The target is a bacterial bleomycin resistance protein.

Target sequence: MTQFLCAEPQLYVQDLDRALHFYTVQLGFSAAFVYGEPPFYTQVVRGGARLNLRHEDEPVIEPTRRERESLITATIALDDADALYAEYTAAGVPFAQALREEPWGARTFLVRDPDGNLLLFAGAGRS

Starting minibinder: GQRPGLTREQDIARLRRKIRRLKREMREVKRDMRLLYAEFRRDYGRARAQGDRRAMARIKANYLQWARRLAGMLAGLKLSLLETQIDLAEAQ

Here is the predicted structure of the unmutated complex.
């Protein structure tokens, strides 16, 4: 039986160094590799979350449409959304949605990266 | 389609710059794919001749990891290049 090992979402960024700084310094990811001279591709990882970042000169999705329609780039599942939200608040992370409890009990918040990618962070409900 | 806020000539120039960038990046990936395979052949062969099973496993795992990364990069770049070439043809 074939085993699925993971998924590695592709995110597109207009400034790779800026994006890499955001994901590593503010979001606490690590760079697994940075490829190219000049760099145009990198992978950032934190725990089981693994994201590929590729340079693109132009936005892949019109930025105001992404905001208007809440087009989620990726969902990152968490064991403790409240703890991470506190960490990100202290780091000055720009939230597109503050921490809230969903009708089904999940605890969620949205982070907007410098290129307008929307990351939904979701943890299990409290108690 | 035409990027809002640009003249036709500005849009064509933007698309041509992007094509040049994508082609350069694809050449870099293709070169590194060749170098990676050549290095793998040499190192794996040496480890096999020495009977060093631990080195063989490590060398193979490293090769497969990077081969997958580079192949994914190339596939993505190729698709972007094709789309950009179509956009350029439409702008002209």
């Amino acid at each position: 039986m074939t085993q699925f090992l993971c998924a590695e979402p592709q995110l597109y960024v207009q400034d790779l160094d800026r994006a890499l700084h955001f994901y590593t310094v503010q979001l606490g990811f690590s760079a697994a590799f940075v490829y190219g001279e000049p760099p145009f591709y990198t992978q950032v990882v934190r725990g089981g979350a693994r994201l590929n970042l590729r340079h693109e000169d132009e936005p892949v999705i019109e930025p105001t449409r992404r905001e208007r329609e809440s087009l989620i780039t990726a969902t990152i599942a968490l064991d403790d959304a409240d703890a991470l939200y506190a960490e990100y608040t202290a780091a000055g992370v720009p939230f597109a949605q503050a921490l809230r409890e969903e009708p089904w009990g999940a605890r969620t918040f949205l982070v907007r990266d410098p290129d307008g990618n929307l990351l939904l962070f979701a943890g299990a409900g409290r108690s | 389609g035409q990027r809002p806020g640009l003249t036709r000539e500005q849009d064509i120039a933007r698309l041509r710059r992007k094509i040049r960038r994508l082609k350069r990046e694809m050449r870099e990936v293709k070169r590194d794919m060749r170098l990676l395979y050549a290095e793998f052949r040499r190192d794996y062969g040496r480890a096999r001749a020495q009977g060093d099973r631990r080195a063989m496993a490590r060398i193979k795992a490293n090769y497969l990891q990077w081969a997958r990364r580079l192949a994914g990069m190339l596939a993505g770049l190729k698709l972007s290049l094709l789309e950009t070439q179509i956009d350029l043809a439409e702008a002209q």

All structures here are computed rather than measured, as is every verdict on whether a change strengthens, weakens or maintains binding.

## Variant 1

The binder takes glutamine in place of Arg21 in helix 1, with tyrosine in place of Arg69 and tryptophan in place of Leu70 in helix 2. This variant ranks worse than the starting design.

Arg21 lies against the target's His55 and forms salt bridges to its Glu56 and Asp57, whereas glutamine only grazes that patch. Tyr69 keeps the contact with target Phe33 and adds a hydrogen bond to target Gln43, and Trp70 still rests on target Tyr35. The decline cannot be assigned to any one change.

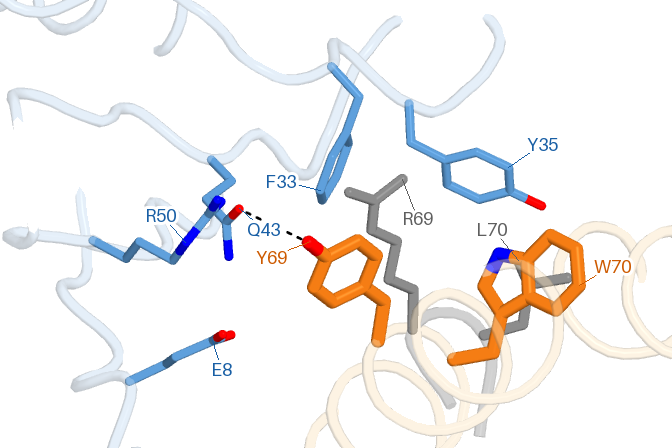
Tyrosine in place of Arg69 and tryptophan in place of Leu70, with old side chains gray, new ones orange, and target residues including Phe33, Tyr35 and Gln43 blue. The close-ups each come from a single predicted structure, whose polar contacts are dashed; the text counts only contacts that most of the models share.

## Variant 2

With lysine in place of Leu70 in helix 2, the design ranks far worse. Leucine packs against the ring of target Tyr35, which lysine hardly reaches. The likely cost is the loss of nonpolar packing and the arrival of a charge in a hydrophobic patch. New contacts from binder Arg21 to target His55 and from binder Val29 to target Phe40 do not compensate.

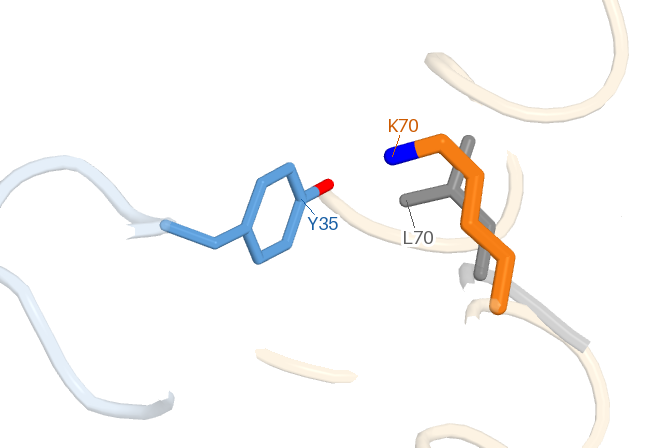
Lysine in place of Leu70, beside target Tyr35.

## Variant 3

This variant has histidine in place of Arg14 and tryptophan in place of Glu25 in helix 1, plus tyrosine in place of Met73 in helix 2. It is strongly disfavored by the calculation.

In the running best, Arg14 brushes target Glu58, Glu25 rests on target Phe40, and Met73 fits among the target's Phe33, Tyr35 and Tyr41. The variant cannot be placed reliably on the target. Bulky rings may crowd this aromatic surface, though no single change is isolated.

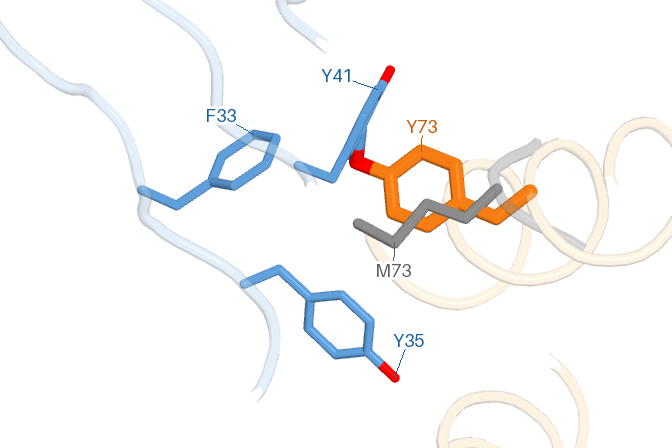
Tyrosine in place of Met73, with target Phe33, Tyr35 and Tyr41.

## Variant 4

Phenylalanine goes in place of Arg3 in the N-terminal loop, with valine in place of Arg69 and glutamate in place of Ser80 in helix 2. The combination is predicted to bind worse.

Phe3 touches the target's Glu58 and Pro59 but cannot keep arginine's salt bridge to Glu58. Val69 stays against target Phe33. Glu80 turns serine's hydrogen bond to target Arg54 into a salt bridge, while bringing negative charge close to target Glu56. That repulsion, the lost bridge or the smaller side chain at 69 could each contribute.

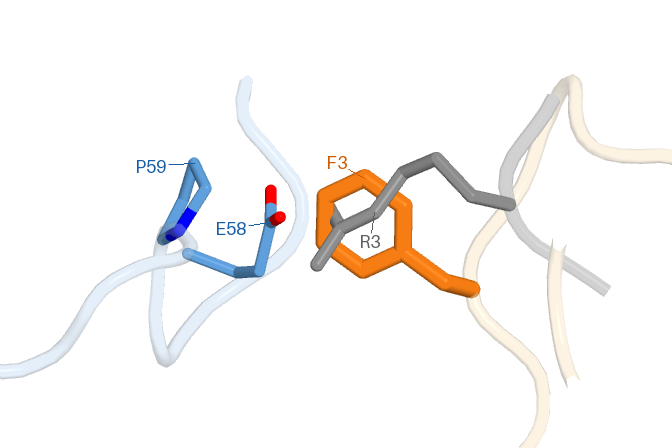
Phenylalanine in place of Arg3, near target Glu58 and Pro59.

## Variant 5

Asparagine in place of Arg21 in helix 1 leaves the ranking about the same. The short, neutral side chain gives up arginine's contacts with the target's His55, Glu56 and Asp57, and binder Leu77 comes away from target Phe40. These salt bridges apparently add little net benefit, perhaps because water solvates the separated charges well. The starting design remains the running best.

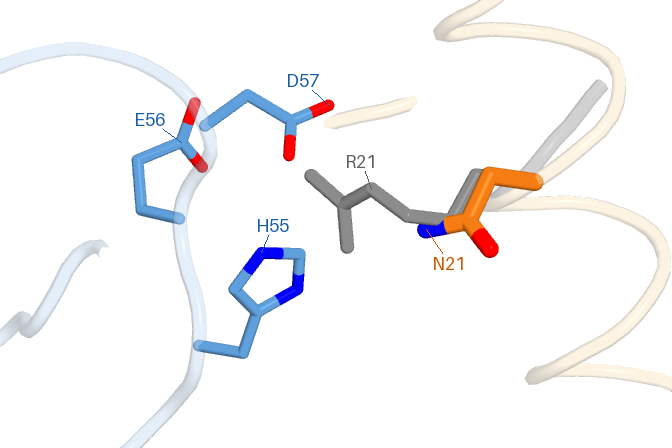
Asparagine in place of Arg21, with target His55, Glu56 and Asp57.

## Variant 6

With isoleucine in place of Lys18 in helix 1, the design ranks better and becomes the running best. Lysine forms a salt bridge to target Glu56, while isoleucine only skims the target's Asp57 and Glu58. The contacts do not explain the gain, but they again suggest that a bridge to this acidic loop can be spared. Ile18 is carried forward.

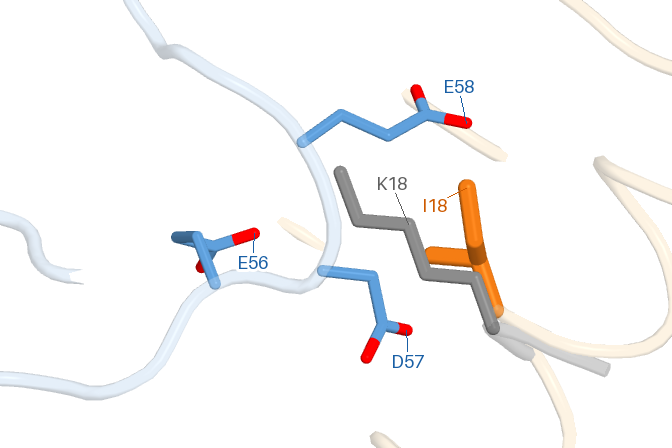
Isoleucine in place of Lys18, near target Glu56, Asp57 and Glu58.

## Variant 7

Helix 1 receives tyrosine in place of Leu22, leucine in place of Glu25 and asparagine in place of Asp32. The result ranks far worse than the running best.

Beforehand, Leu22 has no lasting target contact, Glu25 lies on target Phe40, and Asp32 both packs against and hydrogen-bonds to target Tyr35. Afterward, no dependable bound arrangement emerges. An amide is a weaker hydrogen-bond acceptor than a carboxylate, so Asn32 is a plausible cause, but the other changes may matter too.

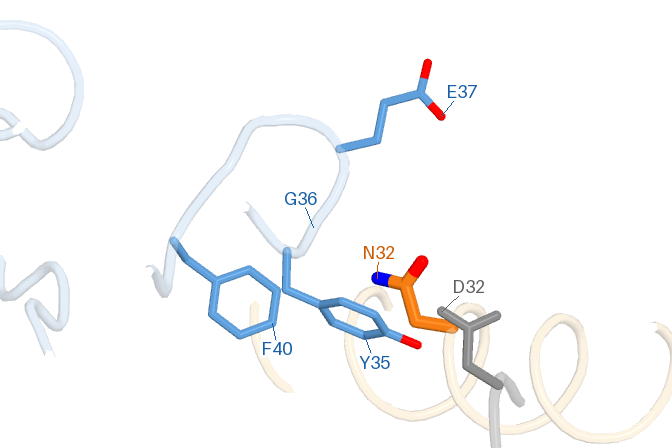
Asparagine in place of Asp32, with target Tyr35, Gly36, Glu37 and Phe40.

## Variant 8

Proline in place of Glu25, in the middle of helix 1, is disfavored by the calculation. Position 25 still touches target Phe40, but nearby contacts shift. Binder Arg21 loses the target's His55 and Glu56, binder Glu28 leaves target Gly36, and binder Arg24 gains a hydrogen bond to the backbone of target Glu37. Proline lacks the amide hydrogen that a helix needs, so it probably distorts this stretch.

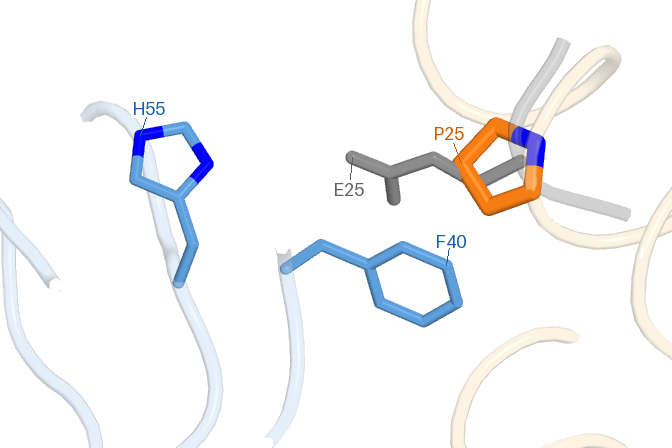
Proline in place of Glu25, near target Phe40 and His55.

## Variant 9

The changes are glutamate in place of Arg21, lysine in place of Leu22 and arginine in place of Glu28, all in helix 1. Predicted binding is far worse.

Glu21 meets a like charge in target Asp57, formerly a salt-bridge partner. Lys22, unlike leucine, pairs with target Glu56, but it also approaches the positive target Arg54. Arg28 leans on target Tyr35, without Glu28's backbone-mediated hydrogen bonds to the target's Tyr35 and Glu37. Binder Ser80 also loses its bond to target Arg54. Repulsion and lost hydrogen bonds probably outweigh new packing by the binder's Ile18 and Val29.

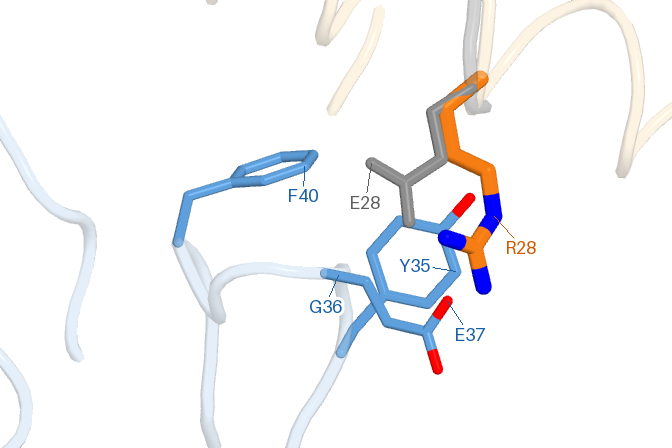
Arginine in place of Glu28, with target Tyr35, Gly36, Glu37 and Phe40.

## Variant 10

Here the binder has glutamine in place of Glu25 and leucine in place of Tyr37 in helix 1, and leucine in place of Gln65 in helix 2. The calculation favors this variant, and all three changes enter the running best.

Gln25 rests on target Phe40 as glutamate does, and binder positions 37 and 65 make no persistent target contact before or after. A neutral amide may suit the aromatic ring better, or the leucines may stabilize the helices. The contacts do not settle which change helps.

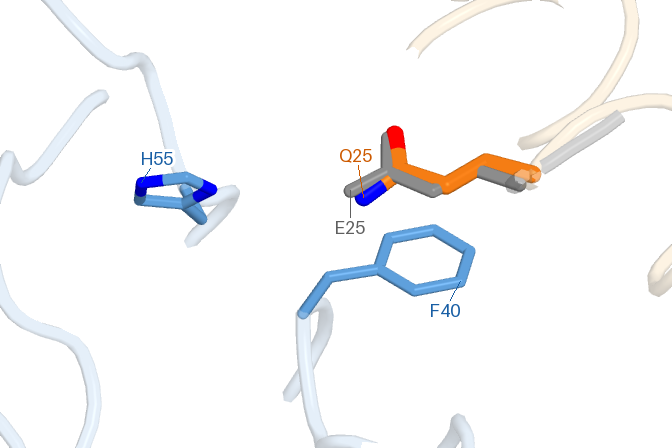
Glutamine in place of Glu25, near target Phe40 and His55.

## Variant 11

With glutamate in place of Gln10, glutamine in place of Glu28 and alanine in place of Gln50, all in helix 1, the ranking is essentially unchanged. Positions 10 and 50 stay out of the interface. Gln28 keeps glutamate's hydrogen bonds to the target's Tyr35 and Glu37, along with its packing against target Gly36. None of these changes is kept.

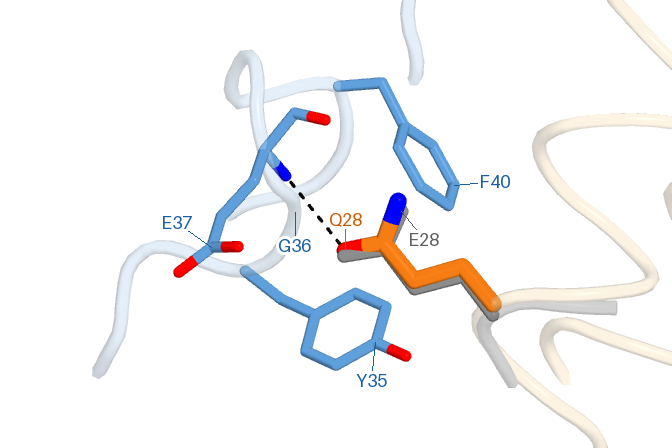
Glutamine in place of Glu28, with target Tyr35, Gly36, Glu37 and Phe40.

## Variant 12

On its own, glutamine in place of Glu28 ranks about level with the running best and is not carried forward. The contacts with the target's Tyr35, Gly36 and Glu37 again survive. Negative charge seems unnecessary here, provided the side chain has a similar shape and can still hydrogen-bond to the target's backbone.

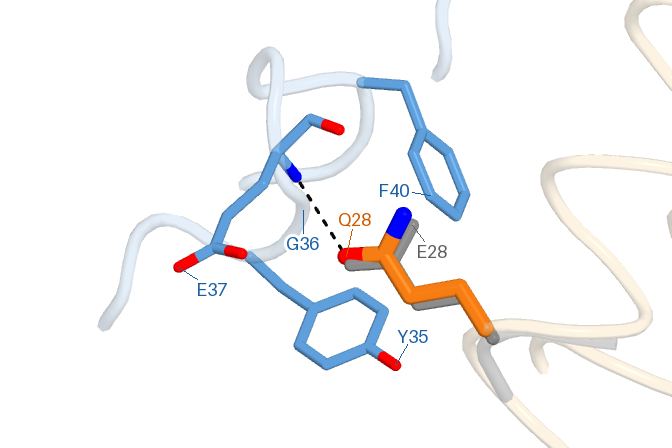
Glutamine in place of Glu28, beside the target's Tyr35, Gly36 and Glu37.

## Variant 13

Isoleucine in place of Asp32 in helix 1 is predicted to bind far worse. Aspartate hydrogen-bonds to target Tyr35 and packs against it, whereas the isoleucine variant yields no trustworthy model of the complex. This change isolates position 32 as important, most likely because a nonpolar side chain cannot supply the hydrogen bond.

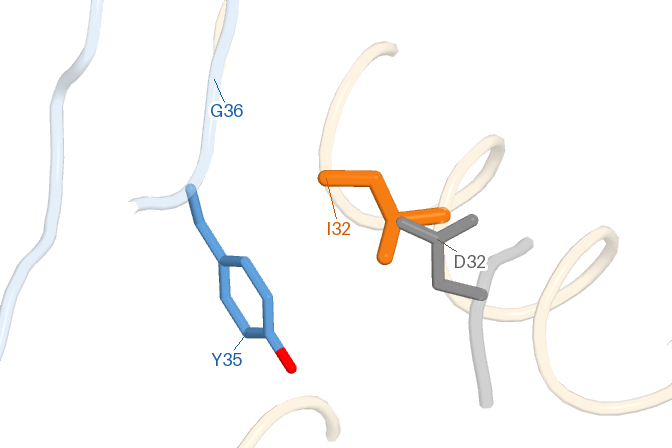
Isoleucine in place of Asp32, near target Tyr35 and Gly36.

## Variant 14

Asparagine in place of Gln2, in the N-terminal loop, makes no real difference to the ranking. Neither residue holds a contact with the target, so shortening the side chain presumably leaves the interface alone. The running best keeps Gln2.

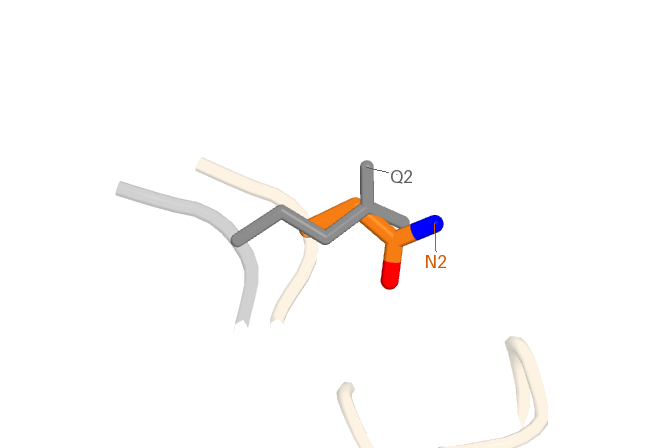
Asparagine in place of Gln2, with no target residue close enough to draw.

## Variant 15

A variant with only glutamate in place of Gln10 ranks about the same as the running best. This site early in helix 1 does not engage the target with either side chain. As in variant 11, the added charge appears tolerated, and it is not retained.

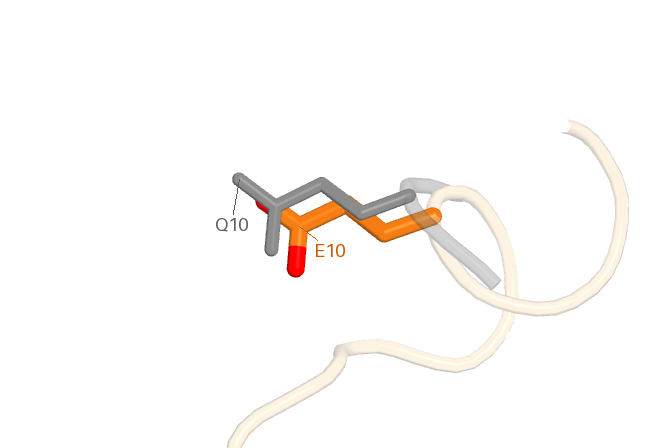
Glutamate in place of Gln10, with no target residue near enough to appear.

## Variant 16

With alanine in place of Leu70 in helix 2, the design ranks worse. Alanine's methyl group falls short of target Tyr35, so leucine's packing is lost. The penalty is milder than for lysine in variant 2, although the backgrounds differ, which suggests that a charge here costs more than a gap.

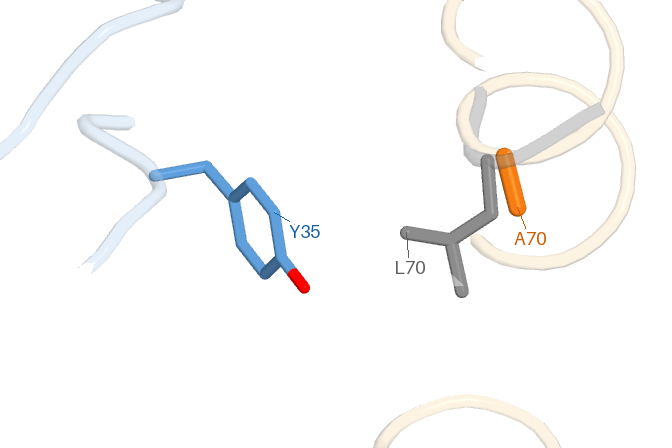
Alanine in place of Leu70, beside target Tyr35.

## Variant 17

Leucine in place of Asp32 in helix 1 is heavily disfavored by the calculation. As with isoleucine, the binder's position on the target becomes uncertain. Leucine suits helices well, so poor helix formation is an unlikely explanation for both results. Losing aspartate's compact shape and its hydrogen bond to target Tyr35 fits them better.

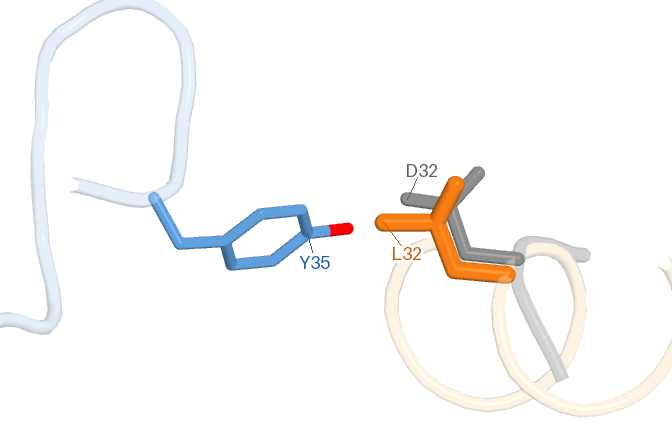
Leucine in place of Asp32, beside target Tyr35.

## Variant 18

Histidine in place of Arg69 in helix 2 gives a design predicted to bind worse, so arginine stays. Both side chains contact target Phe33, leaving no obvious explanation in the contacts. Arginine's length and positive charge may suit the ring better. That would fit variants 1 and 4, although both carry other changes.

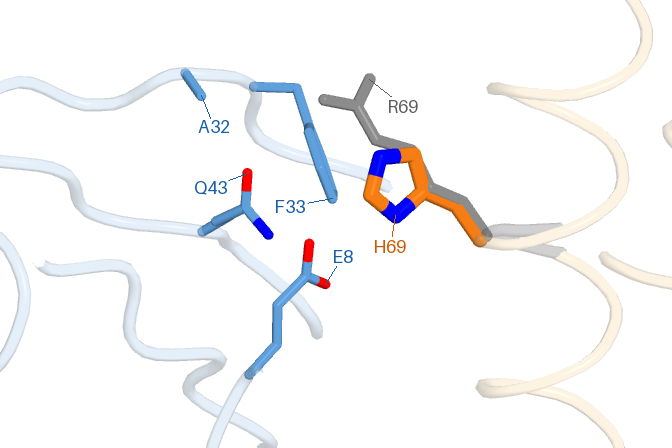
Histidine in place of Arg69, with target Glu8, Ala32, Phe33 and Gln43.

## The resulting design

The overall best is variant 10, which ranks far better than the start and has a confidently predicted interface. It carries isoleucine in place of Lys18, glutamine in place of Glu25, leucine in place of Tyr37 and leucine in place of Gln65.

Final sequence: GQRPGLTREQDIARLRRIIRRLKRQMREVKRDMRLLLAEFRRDYGRARAQGDRRAMARIKANYLLWARRLAGMLAGLKLSLLETQIDLAEAQ

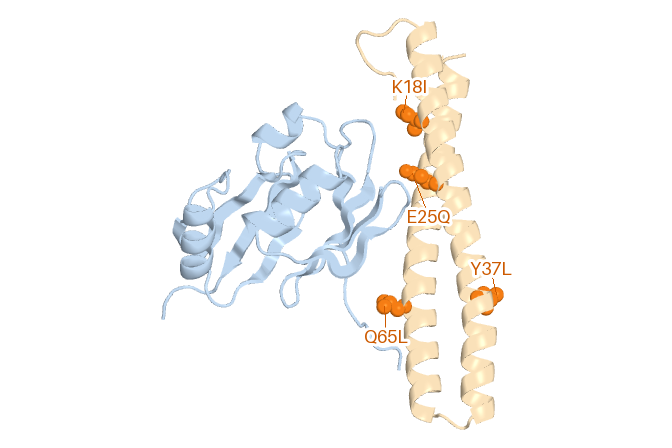
The whole final complex, with the target pale blue, the binder pale orange and the side chains that differ from the start as orange spheres.

The predictions favor a binder built around the target's Tyr35 and its aromatic neighbors. The clearest preferences are for aspartate at binder position 32, which hydrogen-bonds to that tyrosine, and leucine at 70, which packs against it. Arginine is preferred at 69, beside target Phe33. Position 28 accepts glutamate or glutamine to reach the target's backbone, and glutamine at 25 sits well on target Phe40. The binder's Val29, Trp66, Met73 and Leu77 complete the modelled nonpolar surface, and its Gly76 and Ser80 hydrogen-bond to target Arg54, though none of these is tested alone.

Salt bridges to the target's acidic loop appear less important, since the calculation prefers isoleucine to lysine at binder position 18 and tolerates asparagine at 21. The final model still pairs the binder's Arg3, Arg14 and Arg21 with that loop. The predictions argue against nonpolar residues at 32, lysine or alanine at 70, histidine at 69 and proline at 25. Bulky rings at 25 and 73 and charge reversals at 21 and 28 are also disfavored, but that evidence comes only from combined changes.